Researcher: A phenylalanine at the end of a helix sits amid this site on the S23 ribosomal protein from Mesotoga. The binder is an antibody Fv.

Target: MGKSFAKDVYELTSFFPSDEKFGLVAQLRRAAVSVVSNIAEGAGKKHKKDFDHFLYLARGSLNETVAQLEISFEFGYMNRDRLDHIEMKAESINKML

Starting binder: VH: QVQLVESGGGLVKPGGSLRLSCAASGFTFSSAQMNWVRQAPGKGLEWVGRILNKNQNYTTDHAAPVKGRFAISRDDSENTLYLQMNSLKTEDTAVYYCTTKLLYYSSSGSYIKDVWGQGTMVTVSS VL: DIQMTQSPSSLSASVGDRVTITCRAGQSVKSFLNWYQQKPGKAPKLLIYAASKLQSGVPSRFSGSGSGTDFTLTISSLQREDFATYYCQQVYFGYSFGGGTKVEIK

A model of the two together, with the target as the first chain:
Amino acid sequence: MGKSFAKDVYELTSFFPSDEKFGLVAQLRRAAVSVVSNIAEGAGKKHKKDFDHFLYLARGSLNETVAQLEISFEFGYMNRDRLDHIEMKAESINKML
Amino acid sequence: QVQLVESGGGLVKPGGSLRLSCAASGFTFSSAQMNWVRQAPGKGLEWVGRILNKNQNYTTDHAAPVKGRFAISRDDSENTLYLQMNSLKTEDTAVYYCTTKLLYYSSSGSYIKDVWGQGTMVTVSS
Amino acid sequence: DIQMTQSPSSLSASVGDRVTITCRAGQSVKSFLNWYQQKPGKAPKLLIYAASKLQSGVPSRFSGSGSGTDFTLTISSLQREDFATYYCQQVYFGYSFGGGTKVEIK
């Protein structure tokens, strides 16, 4: 689920204007990868406290990614159907955390 | 300096046509989505329509009252937005604004700049 | 097009008053709701975006709240420069504005 979400963010941001390459594109891709990375790191921990810590970090990265996607929609870089689709994936991930 | 300047307004009879222009400067016009908003004298704001950038295939949306009569286009090489108005009605009488939102990046983060032109008056009257 | 119902259509208030303006969308627009201020002869000015986020340069006496269909703009202590017309705008289903609220000096 997290890998699918990050792939969707990479695909979506490939259609953004080139002047966002070091702005929204870079920020979205970094935040989306952090979701996957924090989930994977948490899954490797044996202690509940360490596991929960990485899940909180994953949730933070997910919230950041969603906020930046909503900004991208308001600026016309994606349509509403694409926004709704990727937000549904984000909500599914949020429920698993 | 970021600026939007509308032109082409005037007096036209019902059933007539008029083309408005919006000249843009001081920002990357080709990346921005552009909007038309109108305001009848003494009345509220009404969204007319928008056009997306090239990466979104210049997709347009229009408000229902103008759909099929108005067409939005842009020329990125001239940094100019257009509104073609056909089959004009007296209820189309308004000041027409072009507007956009720009995203800027600074060391303290990002912020939005909300940009409006001064408006151009269109009067539809017999 | 999404109907945006704004109330009241006008109000009279004194400097220092707390002012509350409401906006109702015909269906959920999530948090994709902006608030604008407009003075006579001027273009509108963005105050609040994403329902509750304060635009840069806007005084902190302005605040927005709500999500879904019901939204509120609040001015905690009205100032002389705040006498204007206020508009909500949804940006989720195309764009549409509320009818406006004129805030007049009492």

Modeller: All structures and effects here are computed, so real binding may differ. Numbering is sequential along each chain, not an antibody scheme. HC and LC mark the binder's heavy and light chains; unmarked residues, like that Phe75, are the target's. The template is the best design so far.

Researcher: HC Ser31 touches Pro17 and Asp19, HC Asn55 bonds to the Phe15 and Phe16 backbone, and LC Tyr92 meets Phe73, Arg80 and Asp84. Rate HC Ser31 to Thr, HC Asn55 to His and LC Tyr92 to Gln.

Modeller: Very harmful, the prediction suggests. No reliable pose emerges, so the cause is unclear.

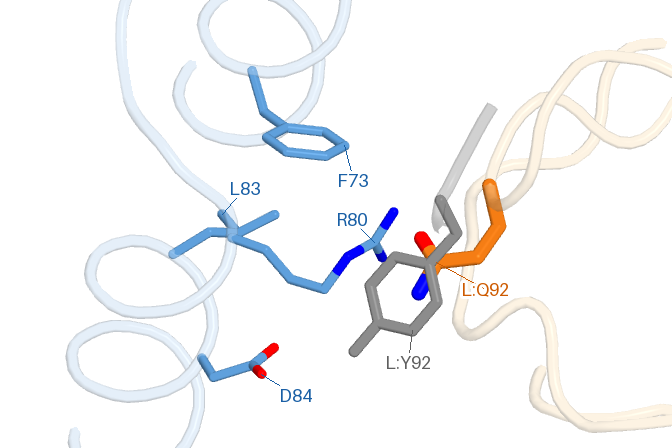
LC Tyr92 to Gln near Phe73, Arg80 and Asp84, with the old side chain gray, the new orange and the target blue. These views use one predicted model apiece and draw its polar contacts as dashes; some don't hold up in repeat predictions, and the text doesn't count them.

Researcher: HC Asn53 grazes Pro17 and Tyr77; LC Phe32 lies against Glu70, Phe73 and Leu83. Are HC Asn53 to Ala and LC Phe32 to Val tolerated?

Modeller: Yes, with predicted affinity about unchanged; the template stays. The alanine makes no lasting contact and the valine keeps only Glu70. The pose shifts, and new hydrogen bonds from HC Asn55 and HC Gln56 may compensate.

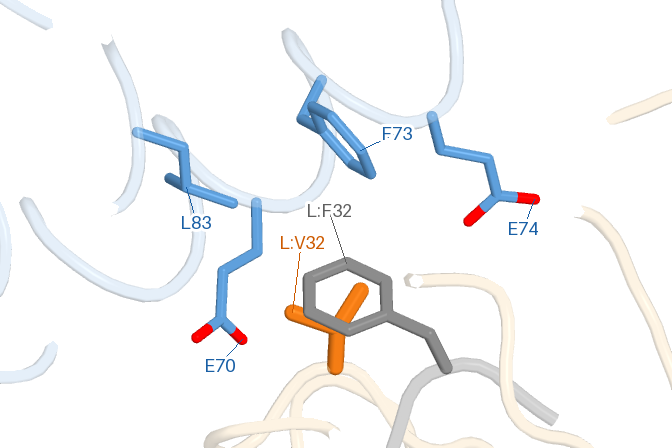
LC Phe32 to Val near Glu70, Phe73 and Leu83.

Researcher: HC Leu103 rests on Leu24 and Phe75, and LC Lys30 forms salt bridges with Asp84 and Glu87. Is binding lost with HC Leu103 to Phe, LC Lys30 to Tyr and LC Tyr92 to Phe?

Modeller: Yes, predicted binding declines sharply, with no trustworthy pose. Removing the charge and hydroxyl that served Asp84 could be responsible, as could crowding at Leu24.

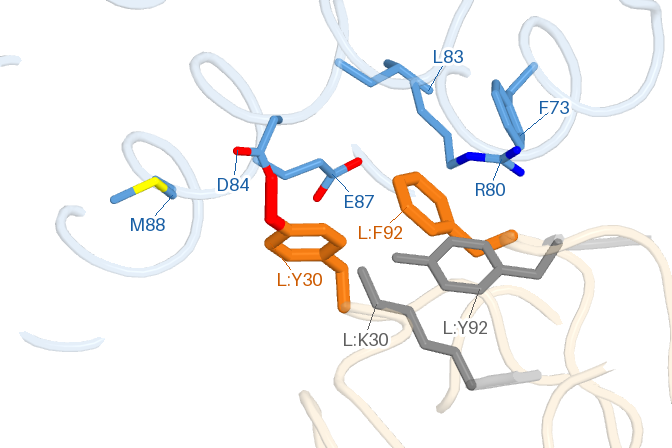
LC Tyr92 to Phe and LC Lys30 to Tyr near Arg80, Asp84 and Glu87.

Researcher: HC Gln33 bonds to the Glu74 backbone and touches Phe75 and Gly76. Tell me whether HC Gln33 to His with HC Asn55 to Lys gains or loses affinity.

Modeller: It is expected to lose a lot. The histidine bonds to the Phe75 backbone instead, while the lysine trades its predecessor's backbone bonds for contact with Pro17. HC Gln56 stops packing against Tyr77, suggesting a poorer fit along that loop.

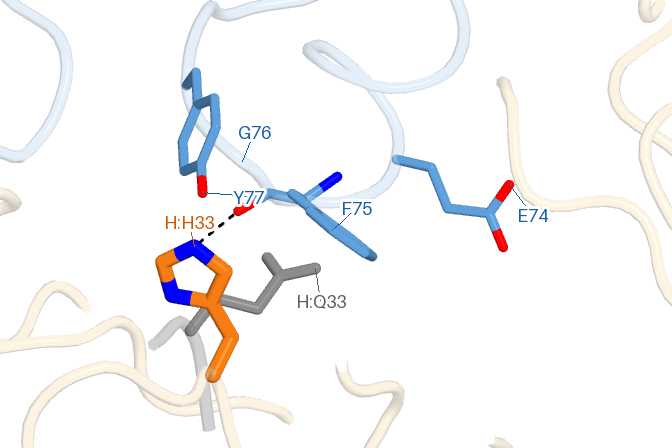
HC Gln33 to His near Glu74, Phe75 and Gly76.

Researcher: Rate HC Tyr104 to Lys, HC Ser110 to Leu and HC Lys113 to Pro, at CDR-H3 positions without steady target contact.

Modeller: Harmful, by prediction. The leucine reaches Ile71, but HC Tyr105 loses its packing against Glu20. The edits may distort the loop.

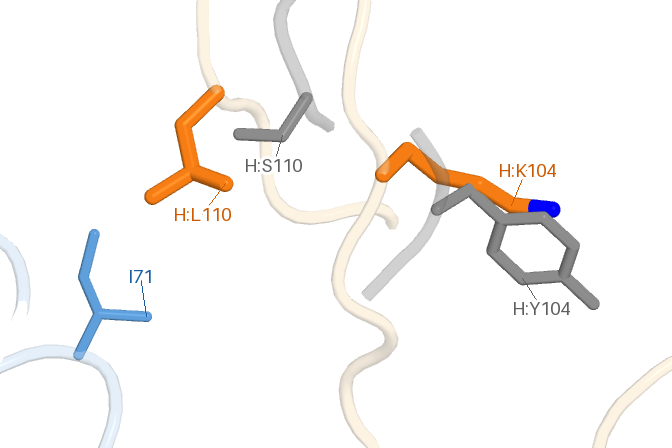
HC Ser110 to Leu and HC Tyr104 to Lys, with Ile71.

Researcher: Are HC Ser31 to Thr, at Pro17 and Asp19, and LC Lys30 to Arg, at Asp84 and Glu87, tolerated?

Modeller: No, modelled affinity falls. The arginine adds a salt bridge to Glu70, but the threonine lacks the serine's hydrogen bond to Asp19, which may matter more.

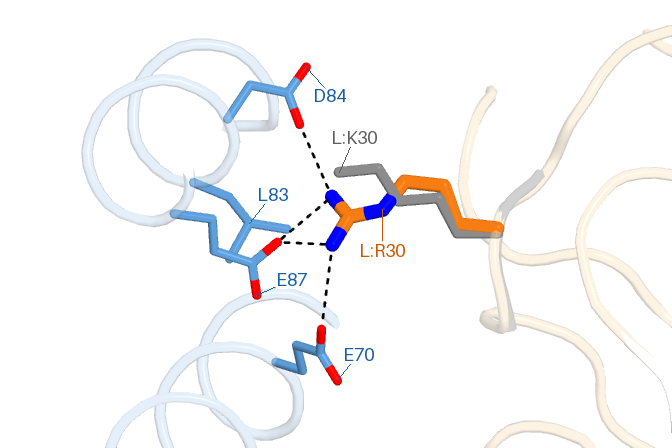
LC Lys30 to Arg near Glu70, Asp84 and Glu87.

Researcher: HC Gln56 touches Tyr77 and bonds to its backbone; HC Ser110 has no partner. Is binding lost with HC Gln56 to Met and HC Ser110 to Arg?

Modeller: No, predicted binding improves, and this becomes the template. The methionine lies along Tyr77, Met78 and Asn79, and the arginine hydrogen-bonds to Gln27 and Gln68. Both long side chains reach fresh surface, so either could explain the gain.

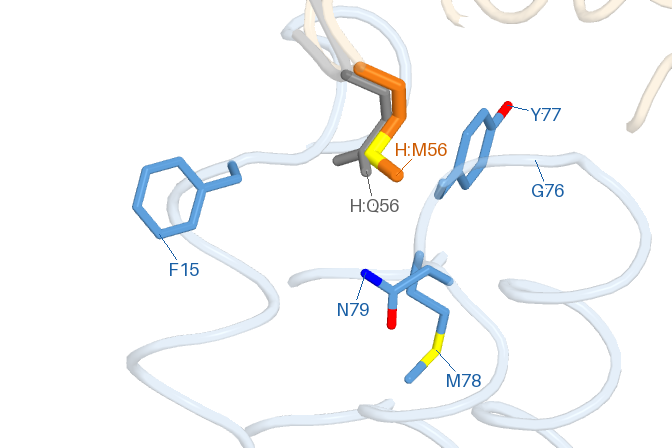
HC Gln56 to Met near Tyr77, Met78 and Asn79.

Researcher: HC Tyr105 lies over Gly23 and bonds to Glu20 and the Leu24 backbone. Tell me how HC Tyr105 to Met, HC Arg110 to Asp and LC Phe32 to Asn fare.

Modeller: Predicted affinity drops steeply. The methionine touches Gly23, Leu24 and Gln27 without hydrogen bonding, and the shorter aspartate and asparagine hardly reach the old partners. Those losses probably outweigh a new salt bridge from HC Lys101 to Glu74.

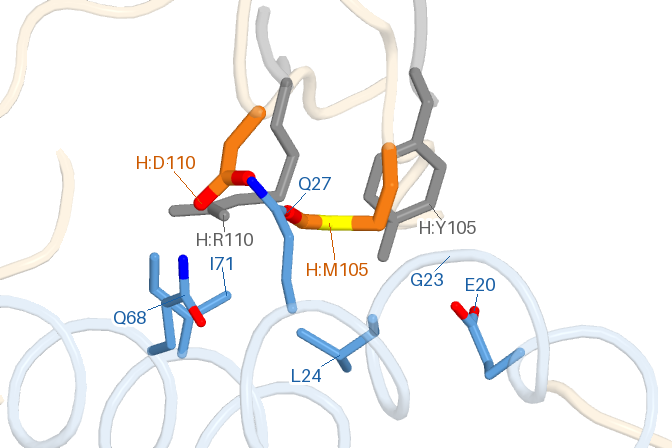
HC Tyr105 to Met and HC Arg110 to Asp near Glu20, Gln27 and Gln68.

Researcher: HC Leu103 now meets Leu24, Ile71 and Phe75, LC Phe32 keeps its original partners, and LC Asn34 bonds to Glu74. Rate HC Leu103 to Asn, LC Phe32 to Ile and LC Asn34 to Tyr.

Modeller: Neutral, most likely, in the model; the template stands. The asparagine keeps Phe75 and bonds to Glu20, the isoleucine touches Glu70, Phe73 and Glu74, and the tyrosine preserves the Glu74 bond. HC Arg110 swaps its hydrogen bonds for packing against Ile71. Gains and losses seem to cancel.

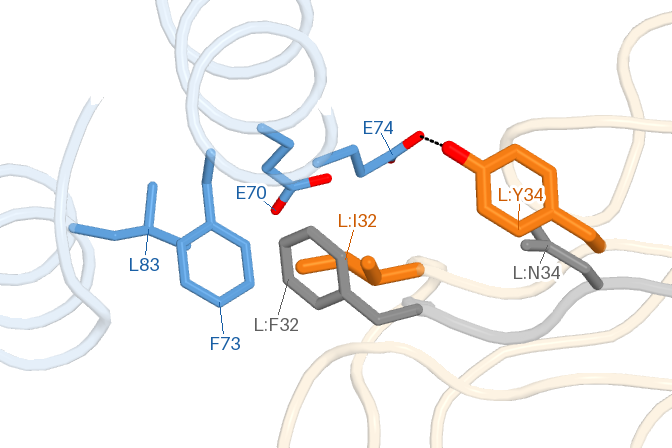
LC Phe32 to Ile and LC Asn34 to Tyr near Phe73 and Glu74.

Researcher: HC Asn55 bonds to the Phe15 backbone, and HC Ile112 touches Phe75. Are HC Asn55 to Gly and HC Ile112 to Glu tolerated?

Modeller: Yes, and predicted affinity even improves, making this the template. The glycine only brushes Phe15, and the glutamate still touches Phe75. The contacts don't explain the gain, though glycine might ease the CDR-H2 turn.

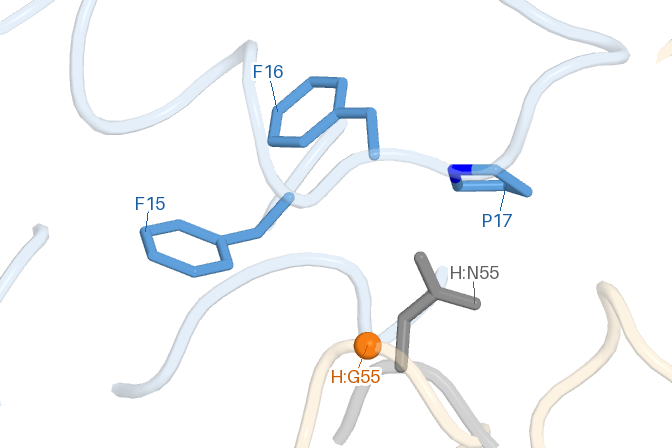
HC Asn55 to Gly near Phe15, Phe16 and Pro17.

Researcher: HC Ser31 still bonds to Asp19, and HC Tyr105 to Glu20 and Leu24. Is binding lost with HC Ser31 to Gly and HC Tyr105 to Ala?

Modeller: Yes, heavily, in the prediction. Neither small residue holds the target, and HC Arg110 lets go of Gln68. Losing the hydroxyls facing these neighbouring acids is a plausible cause.

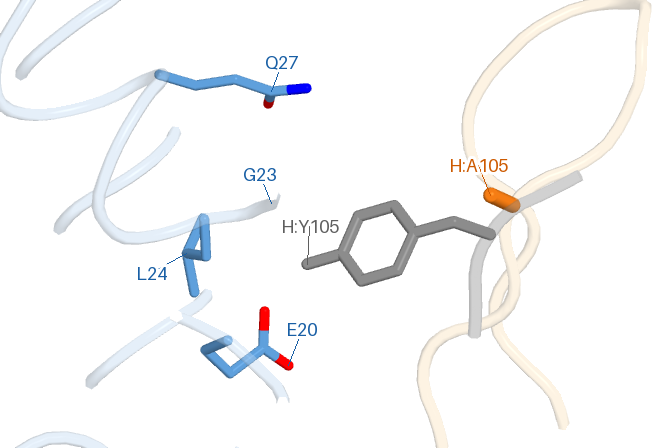
HC Tyr105 to Ala near Glu20, Gly23 and Leu24.

Researcher: HC Gln33 sits against Glu74 through Gly76, and HC Met56 against Tyr77 through Asn79. Tell me whether HC Gln33 to Phe with HC Met56 to Lys gains or loses affinity.

Modeller: The model expects a large loss and finds no dependable pose. A ring may fit poorly so near the target's backbone, or the charge may be unwelcome beside Met78.

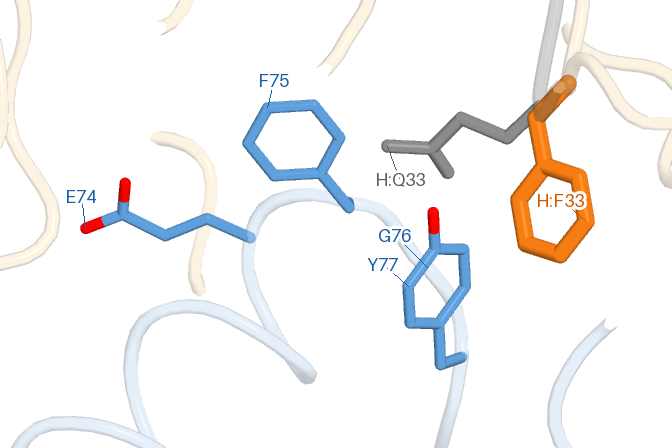
HC Gln33 to Phe near Glu74, Phe75 and Gly76.

Researcher: Rate HC Tyr105 to Trp, at Glu20 and Gly23, with HC Glu112 to Pro, at Phe75.

Modeller: Strongly harmful, as computed. The tryptophan touches only Gln27, the proline leaves Phe75, and HC Leu103 slips off Leu24. A bulkier ring or stiffer backbone may displace CDR-H3.

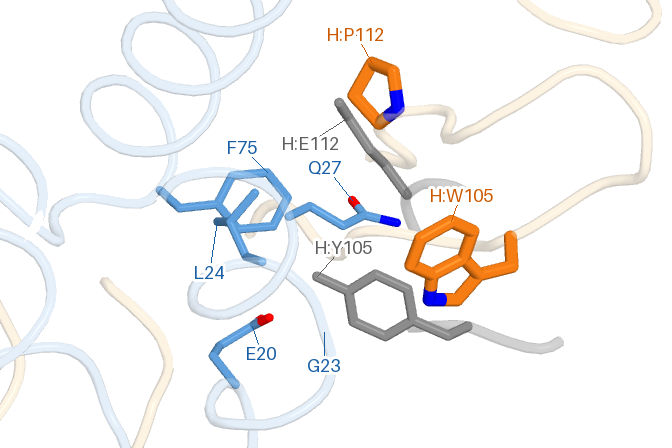
HC Tyr105 to Trp and HC Glu112 to Pro near Glu20, Gln27 and Phe75.

Researcher: LC Ser31 has no steady contact, LC Ala50 grazes Glu74, and LC Phe93 rests on Arg80. Are LC Ser31 to Arg, LC Ala50 to Ile and LC Phe93 to Asn tolerated?

Modeller: Yes, and predicted affinity rises, so the template takes these edits. The isoleucine packs against Glu70, Ile71 and Glu74, the asparagine adds a hydrogen bond to Arg80, and the arginine merely skims Glu70. HC Gln33 loses its Glu74 bond, while HC Met56 leaves Tyr77 and gains Phe15 and Arg82. Fuller packing and the new bond probably help.

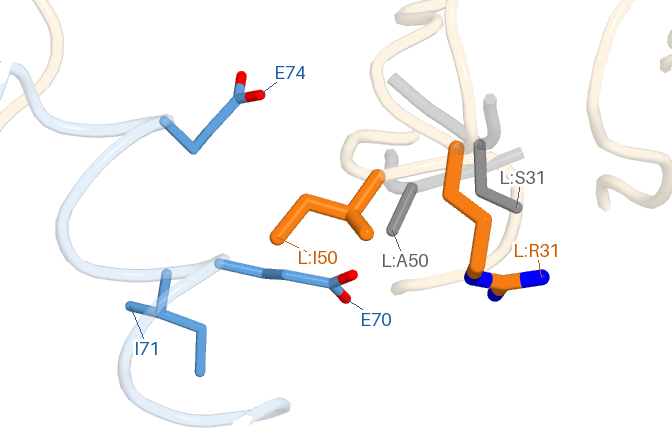
LC Ala50 to Ile and LC Ser31 to Arg near Glu70, Ile71 and Glu74.

Researcher: HC Tyr105 bonds to Glu20, HC Glu112 touches Phe75, and LC Tyr92 bonds to Asp84. Is binding lost with HC Tyr105 to Val, HC Glu112 to Met and LC Tyr92 to Ile?

Modeller: Yes, predicted binding declines greatly. The valine touches Gly23 and Leu24, the methionine Phe75, and the isoleucine Phe73 and Arg80. Nonpolar packing apparently cannot replace the tyrosines' bonds to acids.

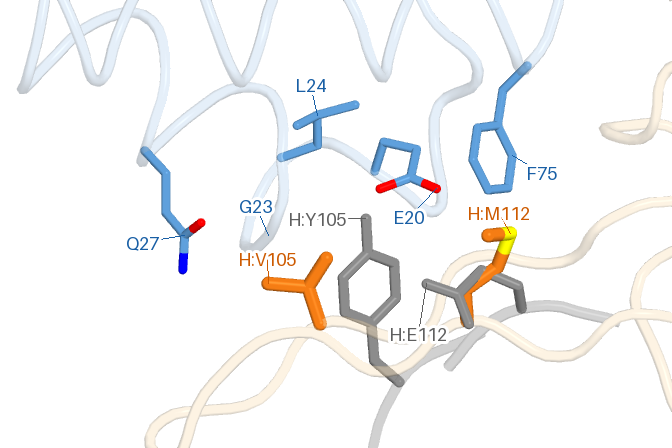
HC Tyr105 to Val and HC Glu112 to Met near Glu20, Leu24 and Phe75.

Researcher: Which design is best overall?

Modeller: The last template, predicted to bind far better than the start, with a confidently modelled interface. It carries HC Gly55, Met56, Arg110 and Glu112, plus LC Arg31, Ile50 and Asn93.

Final binder: VH: QVQLVESGGGLVKPGGSLRLSCAASGFTFSSAQMNWVRQAPGKGLEWVGRILNKGMNYTTDHAAPVKGRFAISRDDSENTLYLQMNSLKTEDTAVYYCTTKLLYYSSSGRYEKDVWGQGTMVTVSS VL: DIQMTQSPSSLSASVGDRVTITCRAGQSVKRFLNWYQQKPGKAPKLLIYIASKLQSGVPSRFSGSGSGTDFTLTISSLQREDFATYYCQQVYNGYSFGGGTKVEIK

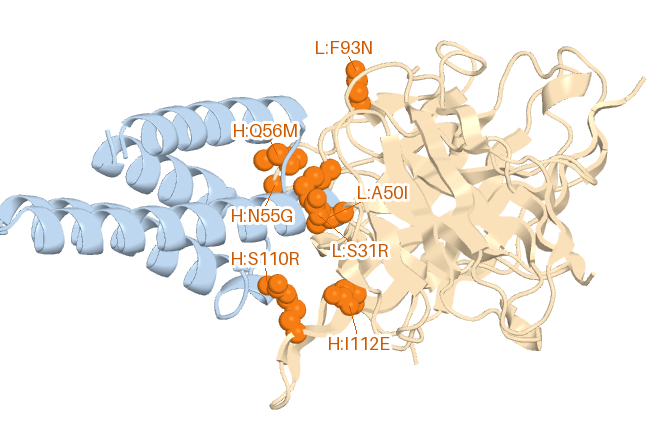
The final complex, with the target pale blue, the binder pale orange and changed side chains as orange spheres.

Researcher: What does this target want?

Modeller: The predictions favor packing around Phe75 and Ile71, flanked by partners for the acids: HC Ser31 for Asp19, HC Tyr105 for Glu20, HC Lys101 for Glu74, LC Tyr92 for Asp84, and LC Lys30 for Asp84 and Glu87. They also favor HC Met56 along Met78, HC Arg110 reaching Gln27 and Gln68, LC Ile50 against Ile71, and LC Asn93 bonding to Arg80. LC Phe32 can give way to smaller hydrophobic residues.

They discourage replacing either tyrosine or HC Ser31, rings in place of HC Gln33, and prolines late in CDR-H3. Every variant combines edits, so each single-position preference remains an inference.